Shaping a minibinder for a Pilibacter termitis nucleotidyl transferase domain

An isoleucine projects from a helix of the target, a polymerase nucleotidyl transferase domain-containing protein from Pilibacter termitis, into the face of a 91-residue minibinder. All structures and outcomes here are computed, and no affinity is measured.

Target, possibly one domain of the protein: MVYTIEEIKEKVKPIAKKYHVKEMYLFGSYARGTATDSSDLDFVVVGNLKRMIPISIDLQETFHLENDVLSEEQMNTMSSPIGRKIKEDFEREKVIVYEE

Starting binder: DDDDDEEEIAEILIGVLSIAIRILEELRDKMKLKNSKKFVNFYIEDFEELREEIEEDGKVDPEYASMEIAKIAIMIAIAIIFLEMDEELNQ

Predicted complex (target, then binder):
Amino acid sequence: MVYTIEEIKEKVKPIAKKYHVKEMYLFGSYARGTATDSSDLDFVVVGNLKRMIPISIDLQETFHLENDVLSEEQMNTMSSPIGRKIKEDFEREKVIVYEE
Amino acid sequence: DDDDDEEEIAEILIGVLSIAIRILEELRDKMKLKNSKKFVNFYIEDFEELREEIEEDGKVDPEYASMEIAKIAIMIAIAIIFLEMDEELNQ
């Protein structure tokens, strides 16, 4: 099953509210529209670094998919060649899925 | 003279990255939740790849190195927060 962006927004909303997240972004294959049944969900969370682990757990339980969840702080501190590529791809393809 | 300084700074940054990786590995080993370890493993991999890049280049601009050391310190602080969060969830 491949979630639509609207389904993702709907399911993310209670989690983002629970943890008082300022913004959440989708990136990767779901944001590009190339997701398959085996694709991970890739998110960036803004505004609650201290609760990133329970946010990740709640997302996994909600979607029943593996997720790659990064904080804004983590996205901004990656410096390796792969990390720089992830940052570039994120800026080009990000889709806002929650904003308080 | 500038090249010599950049080579010495590269060696310092490689050493800082090596220490940071070891610290992150010790923090990860104290964690119990798979989700917590995943956050830390991501950084260990980023630091390992950065170290390889610097080792290949052999020199580093001093201002870049200063920024990277600051980022490394922030990342360790974040990993400590993740360990505290992991411990909270397991009590």

That isoleucine is Ile53. The site extends across a strand carrying Val69 and Leu70 to a loop running from Met78 to Ser80, and the binder meets it with its second and third helices. Replacements are always in the binder, while residues written like Ile53 are the target's unless called the binder's. Each mutant is compared with the parent, the best design so far.

Problem: What would you expect F39Y to do to binding?

Solution: Probably nothing, so the parent stays. The binder's second-helix Phe39 lies against Met52, Ile53, Ser56 and Gln74. Tyrosine keeps only Ile53 of these but reaches Val69 and hydrogen-bonds to its backbone, apparently an even trade.

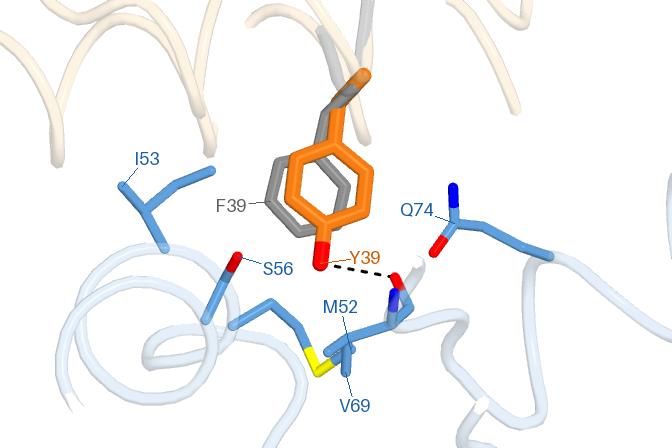
F39Y near the target's Met52, Ile53 and Val69, with the old side chain gray, the new one orange and target residues blue. Each close-up shows one of several predicted models, with close polar atoms joined by dashes; the text counts only contacts that most of the models share.

Problem: Is D46E worth pursuing for binding?

Solution: Yes, it is predicted to bind far better, and it becomes the parent. In the second helix, aspartate already touches Met78 and hydrogen-bonds to the Ser79 and Ser80 backbone and the Ser80 side chain. Glutamate keeps all this and also rests against Ser80. Its extra methylene may let the carboxylate sit more comfortably in the loop.

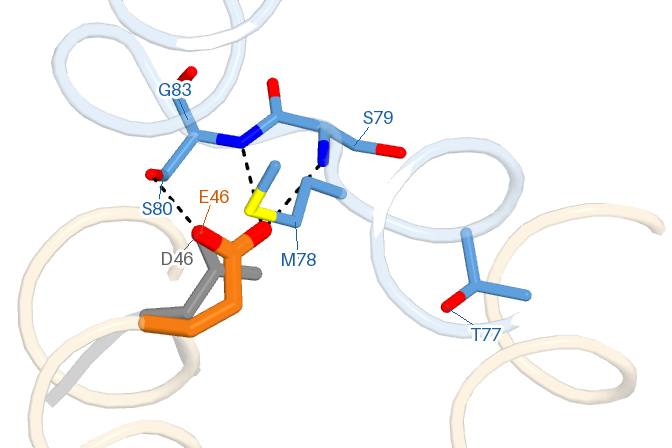
D46E beside the target's Met78, Ser79 and Ser80.

Problem: Which binds more strongly, F39M or the parent?

Solution: Neither; the predictions look equivalent, and the parent stays. Methionine gives up the ring's contacts with Ser56 and Val69 but holds Met52 and Ile53, suggesting that a flexible hydrophobic chain suffices here.

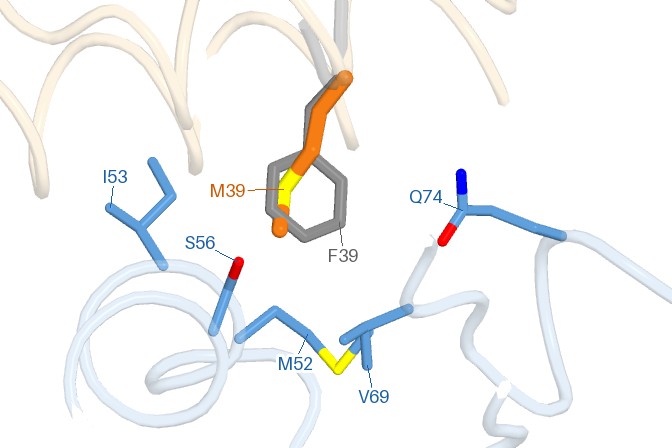
F39M with the target's Met52, Ile53, Ser56 and Val69.

Problem: If I introduce S36L/E49L/M85F/D86Y, does binding go down?

Solution: Yes, predicted binding drops sharply, and the mutant is discarded. The binder's third-helix Met85 lies along Lys50, Arg51, Ile53 and Pro54, whereas phenylalanine only grazes Arg51. The binder's Leu36 and Tyr86 settle against Ile53, the tyrosine also reaching Pro54 and the Lys50 backbone, and its Leu49 keeps the Ile82 contact. The neighbouring rings may crowd each other, though no replacement is isolated.

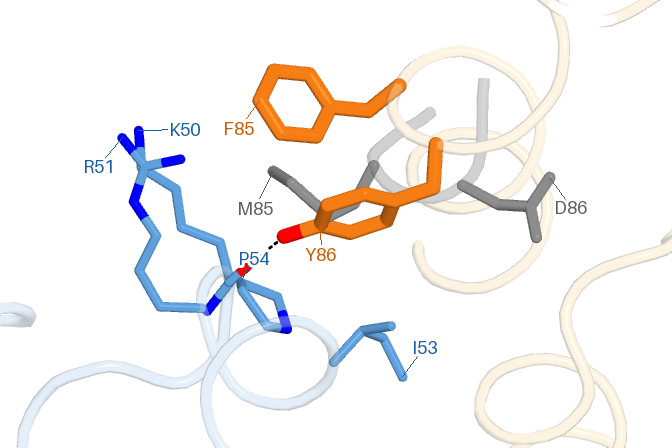
M85F and D86Y by the target's Lys50, Arg51, Ile53 and Pro54.

Problem: What should N35V/F42L/E53R/I78A do to binding?

Solution: Probably weaken it greatly, so the parent stays. The binder's Val35 still touches Ile57 but cannot make asparagine's hydrogen bonds to Ser56 and Gln60. Its Leu42 loses Leu70 and Ile86, its Ala78 hardly reaches Leu49, and its Arg53 turns a salt bridge with Arg84 into a meeting of positive charges. Any of these could contribute.

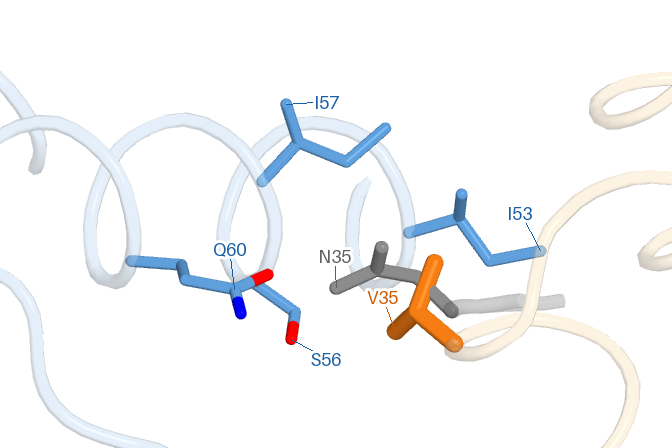
N35V facing the target's Ser56, Ile57 and Gln60.

Problem: Is F42L/E46I/L50F/M75S worth pursuing?

Solution: Not for binding, which is predicted to be about unchanged; the parent stays. The binder's Ile46 touches Met78 but forfeits glutamate's hydrogen bonds to the loop, and its Leu42 and Ser75 scarcely meet the target. Its Phe50 covers Ser80 and Pro81, where leucine covered Ser79 and Ser80. The ring may compensate, but the contacts do not really explain why so much loss costs so little.

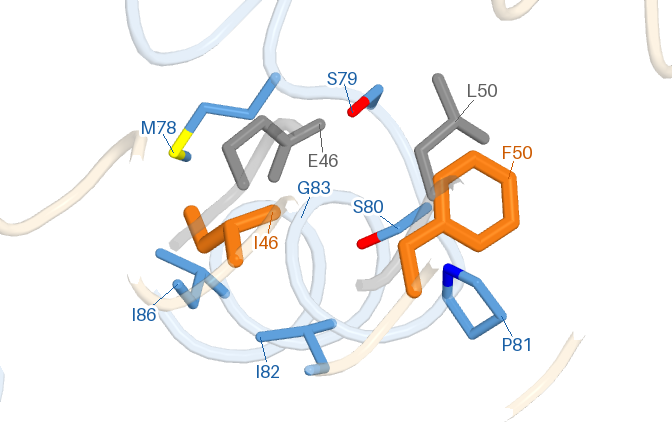
E46I and L50F along the target's Met78, Ser79, Ser80 and Pro81.

Problem: Which ranks higher for binding, E11K/F42M/E49S/M85Q or the parent?

Solution: The mutant is predicted stronger, and all four replacements carry forward. The binder's Gln85 keeps most of methionine's packing and adds hydrogen bonds to the backbone of Leu49, Lys50, Met52 and Ile53. An amide both donates and accepts, which suits exposed backbone, although this mutant cannot assign it the credit. The binder's Met42 retains only Leu70, its Ser49 still touches Ile82, and its first-helix position 11 makes no lasting contact before or after.

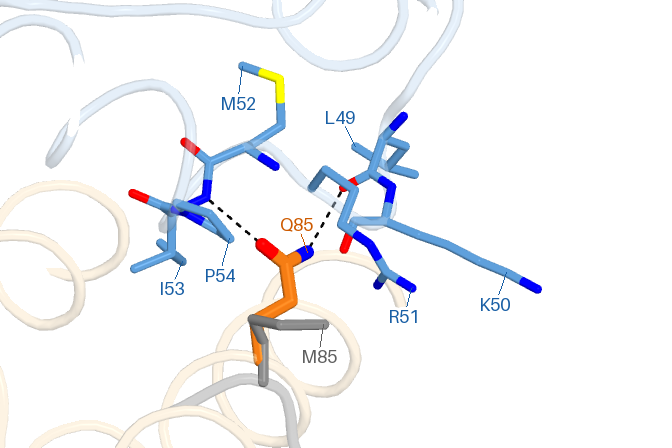
M85Q beside the target's Leu49, Lys50, Arg51, Met52 and Ile53.

Problem: Does binding fall if I introduce Y43F?

Solution: No, it is predicted to rise, and the mutant becomes the parent. Both rings lean from the second helix onto Gln74, so the contacts show no obvious cause. Perhaps the hydroxyl is costly to shield from water without a steady partner.

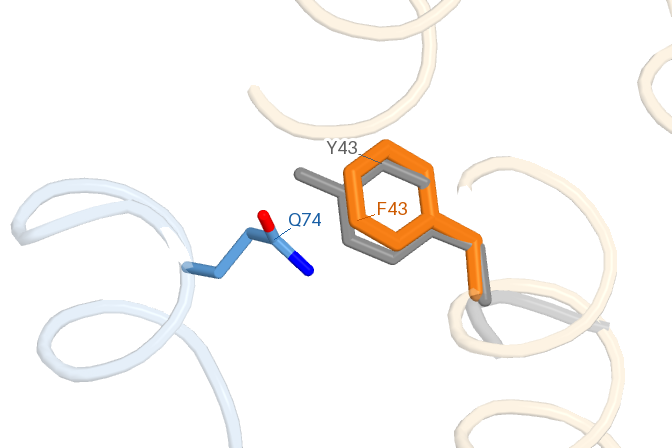
Y43F next to the target's Gln74.

Problem: What would you expect from E45D/E46Q/K71F/E88I?

Solution: Probably weaker binding, so the parent stays. The binder's Gln46 keeps a hydrogen bond to Ser80 but loses those to the loop backbone, and its shorter Asp45 pulls back from Ile82. Its Phe71 trades lysine's hydrogen bond to Ser79 for packing on Met78 and Ser80, while its Ile88 abandons the Arg51 salt bridge. The added hydrophobic contact seems not to repay the combined polar losses.

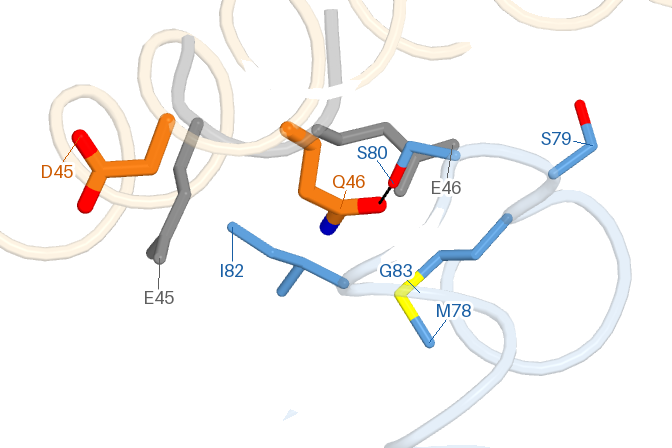
E46Q and E45D near the target's Ser79, Ser80 and Ile82.

Problem: Is F39L worth taking further?

Solution: Not for binding, which is modelled as about the same; the parent stays. Leucine holds Ile53 and Val69 while releasing Met52 and Ser56. Ile53 is the contact shared by every residue tried here so far, and may be the one that counts.

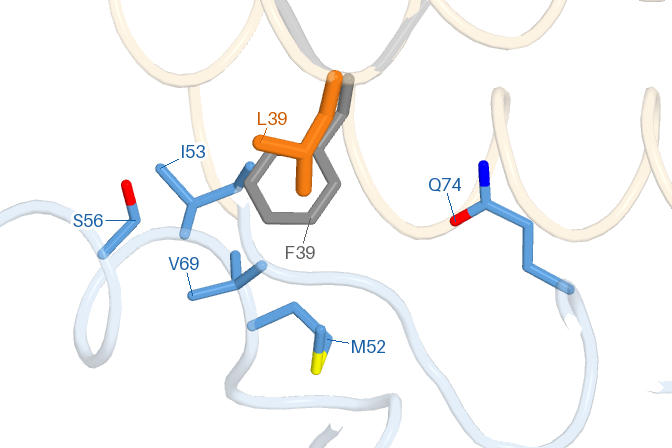
F39L among the target's Met52, Ile53, Ser56 and Val69.

Problem: Rank F82Y against the parent: which binds more strongly?

Solution: Neither in the predictions, so the parent stays. The binder's third-helix Phe82 nestles against Leu49, Met52 and Ile53. Tyrosine preserves this, touches Gln74 and hydrogen-bonds to Ser71 and Gln74. Those bonds may merely replace the ones its hydroxyl would make with water.

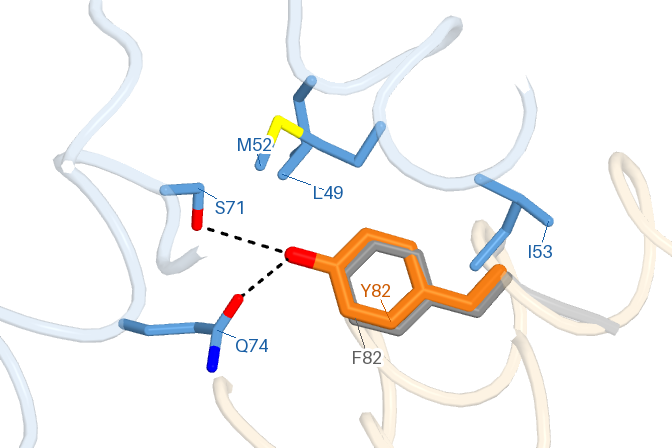
F82Y with the target's Leu49, Met52, Ile53, Ser71 and Gln74.

Problem: If I introduce N35Q, does binding go down?

Solution: No, predicted binding holds steady, and the parent stays. Both amides hydrogen-bond to Ser56 and Gln60 and touch Ile57, so this second-helix position apparently accommodates either length.

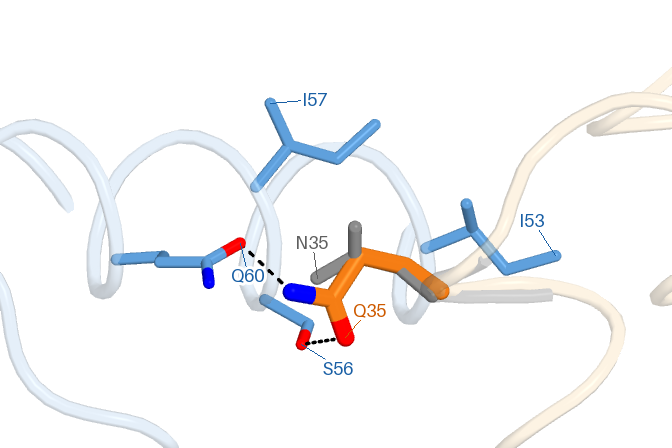
N35Q opposite the target's Ser56, Ile57 and Gln60.

Problem: What should F43I do to the strength of binding?

Solution: Probably strengthen it, and the mutant becomes the parent. Isoleucine only brushes Gln74, where phenylalanine rested, but the binder's Ile78 and Phe82 now reach that residue, and its Ile81 gains Leu49. Removing the ring may let the third helix settle closer.

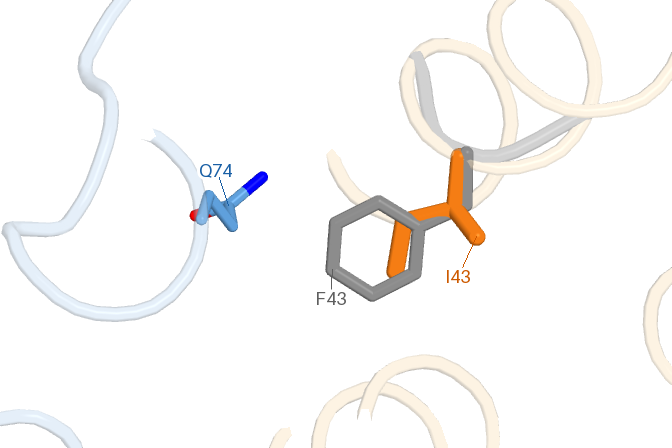
F43I beside the target's Gln74.

Problem: Is E53I/E68F/I78T/Q85E worth pursuing for binding?

Solution: No, it is predicted to bind far worse and is discarded. No reliable bound arrangement emerges, so its contacts are unknown. In the parent, the binder's Glu53 pairs with Arg84, its Glu68 bonds to Ser79, its Ile78 touches Leu49, Glu73 and Gln74, and its Gln85 grips backbone. Glutamate at 85 would lack the amide's hydrogen-bond donor, but the blame cannot be divided.

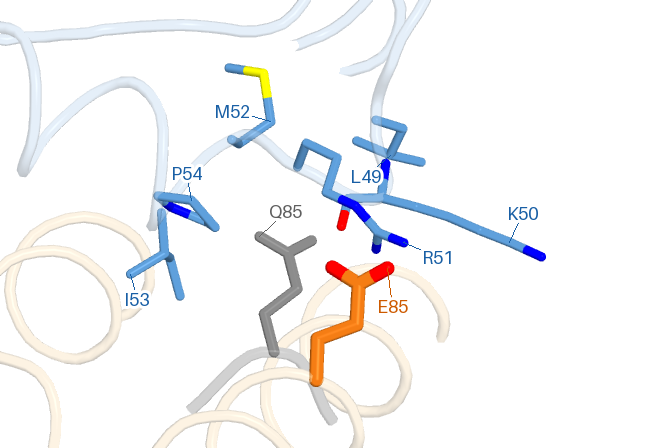
Q85E, laid onto the earlier design's pose, near the target's Leu49 through Pro54.

Problem: Which binds more strongly, Q85W or the parent?

Solution: The parent, by a large predicted margin, so it stays. Tryptophan touches Arg51 and Pro54, but of glutamine's backbone hydrogen bonds only the one to Lys50 survives. The binder's Ile74 and Ile78 also lose contacts. This lone replacement suggests that a bulky ring fits the spot much worse than a slender amide.

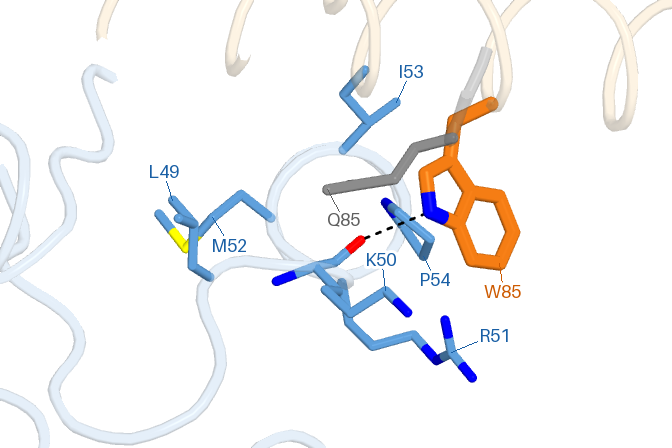
Q85W against the target's Lys50, Arg51 and Pro54.

Problem: If I introduce F39M into the present parent, does binding drop?

Solution: No, it is expected to stay level, and phenylalanine remains. Methionine again keeps Met52 and Ile53 while losing Ser56 and Val69, so the tolerance seems to survive the intervening replacements.

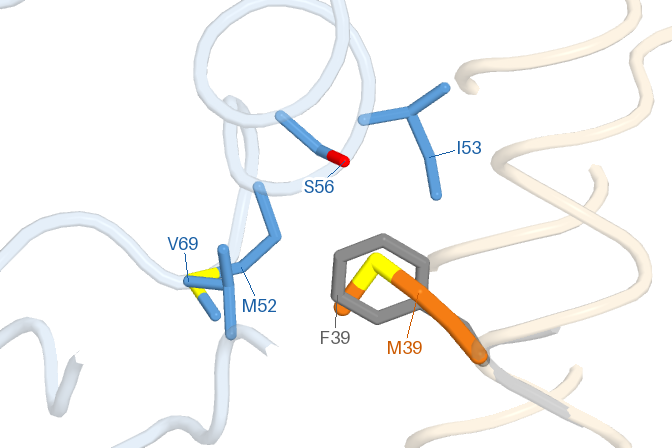
F39M near the target's Met52, Ile53, Ser56 and Val69.

Problem: What would you expect M75S alone to do to binding?

Solution: Probably nothing, so the parent stays. Methionine reaches from the third helix to Gln74 and Thr77, whereas serine hydrogen-bonds to Thr77. These polar neighbours appear to accept a small hydroxyl as readily as a long hydrophobic chain.

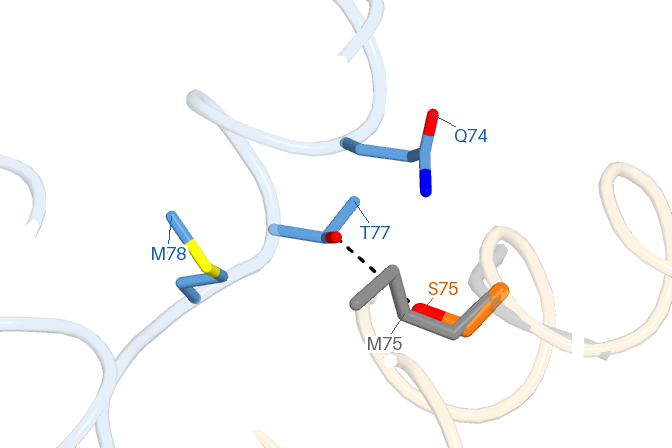
M75S by the target's Gln74, Thr77 and Met78.

Problem: Is F82Y worth pursuing in the present parent?

Solution: Not for binding, which is predicted to be about unchanged; phenylalanine stays. Both rings touch Leu49, Met52, Ile53 and Gln74, and tyrosine's hydrogen bonds to Ser71 and Gln74 again bring no evident gain.

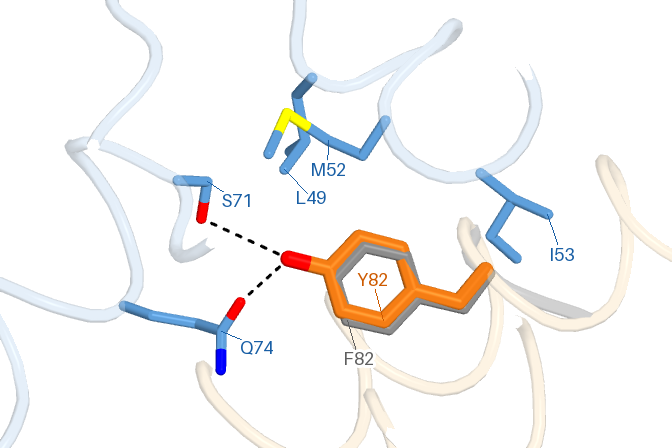
F82Y among the target's Leu49, Met52, Ile53, Ser71 and Gln74.

The best design overall carries E11K/F42M/Y43I/D46E/E49S/M85Q. It is predicted to bind far better than the start, with a confidently modelled interface.

Final binder: DDDDDEEEIAKILIGVLSIAIRILEELRDKMKLKNSKKFVNMIIEEFESLREEIEEDGKVDPEYASMEIAKIAIMIAIAIIFLEQDEELNQ

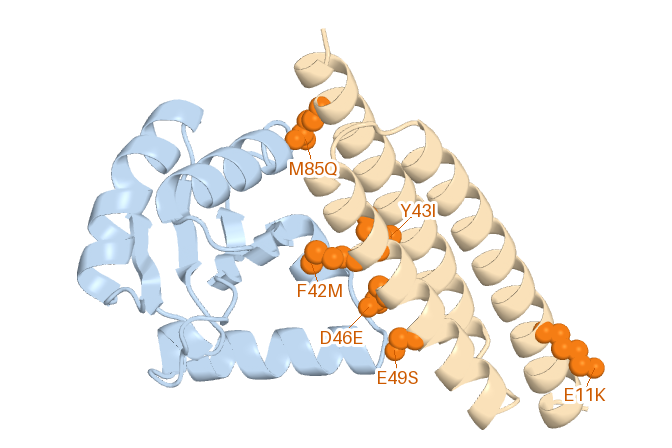
The final complex, target pale blue and binder pale orange, with side chains that differ from the start as orange spheres.

The predictions favor a hydrophobic centre flanked by polar side chains that reach the target's backbone. Binder positions 39 and 82 cover Met52 and Ile53: phenylalanine, tyrosine, methionine and leucine all serve at 39, and either phenylalanine or tyrosine at 82. On one flank, glutamate at 46 suits the Ser79 and Ser80 loop much better than aspartate, although one combined mutant does without it. On the other, glutamine at 85 suits the backbone from Leu49 to Ile53. At 43, isoleucine is favored over phenylalanine, and phenylalanine over tyrosine, perhaps to leave room around Gln74.

The predictions also favor keeping an amide at binder position 35 for Ser56 and Gln60, isoleucine at 78 for Leu49, and glutamates at 53 and 88 for Arg84 and Arg51, though these are lost only in combined mutants. They argue against tryptophan at 85 and, less certainly, against phenylalanine there, a positive charge facing Arg84, or removing several polar contacts at once.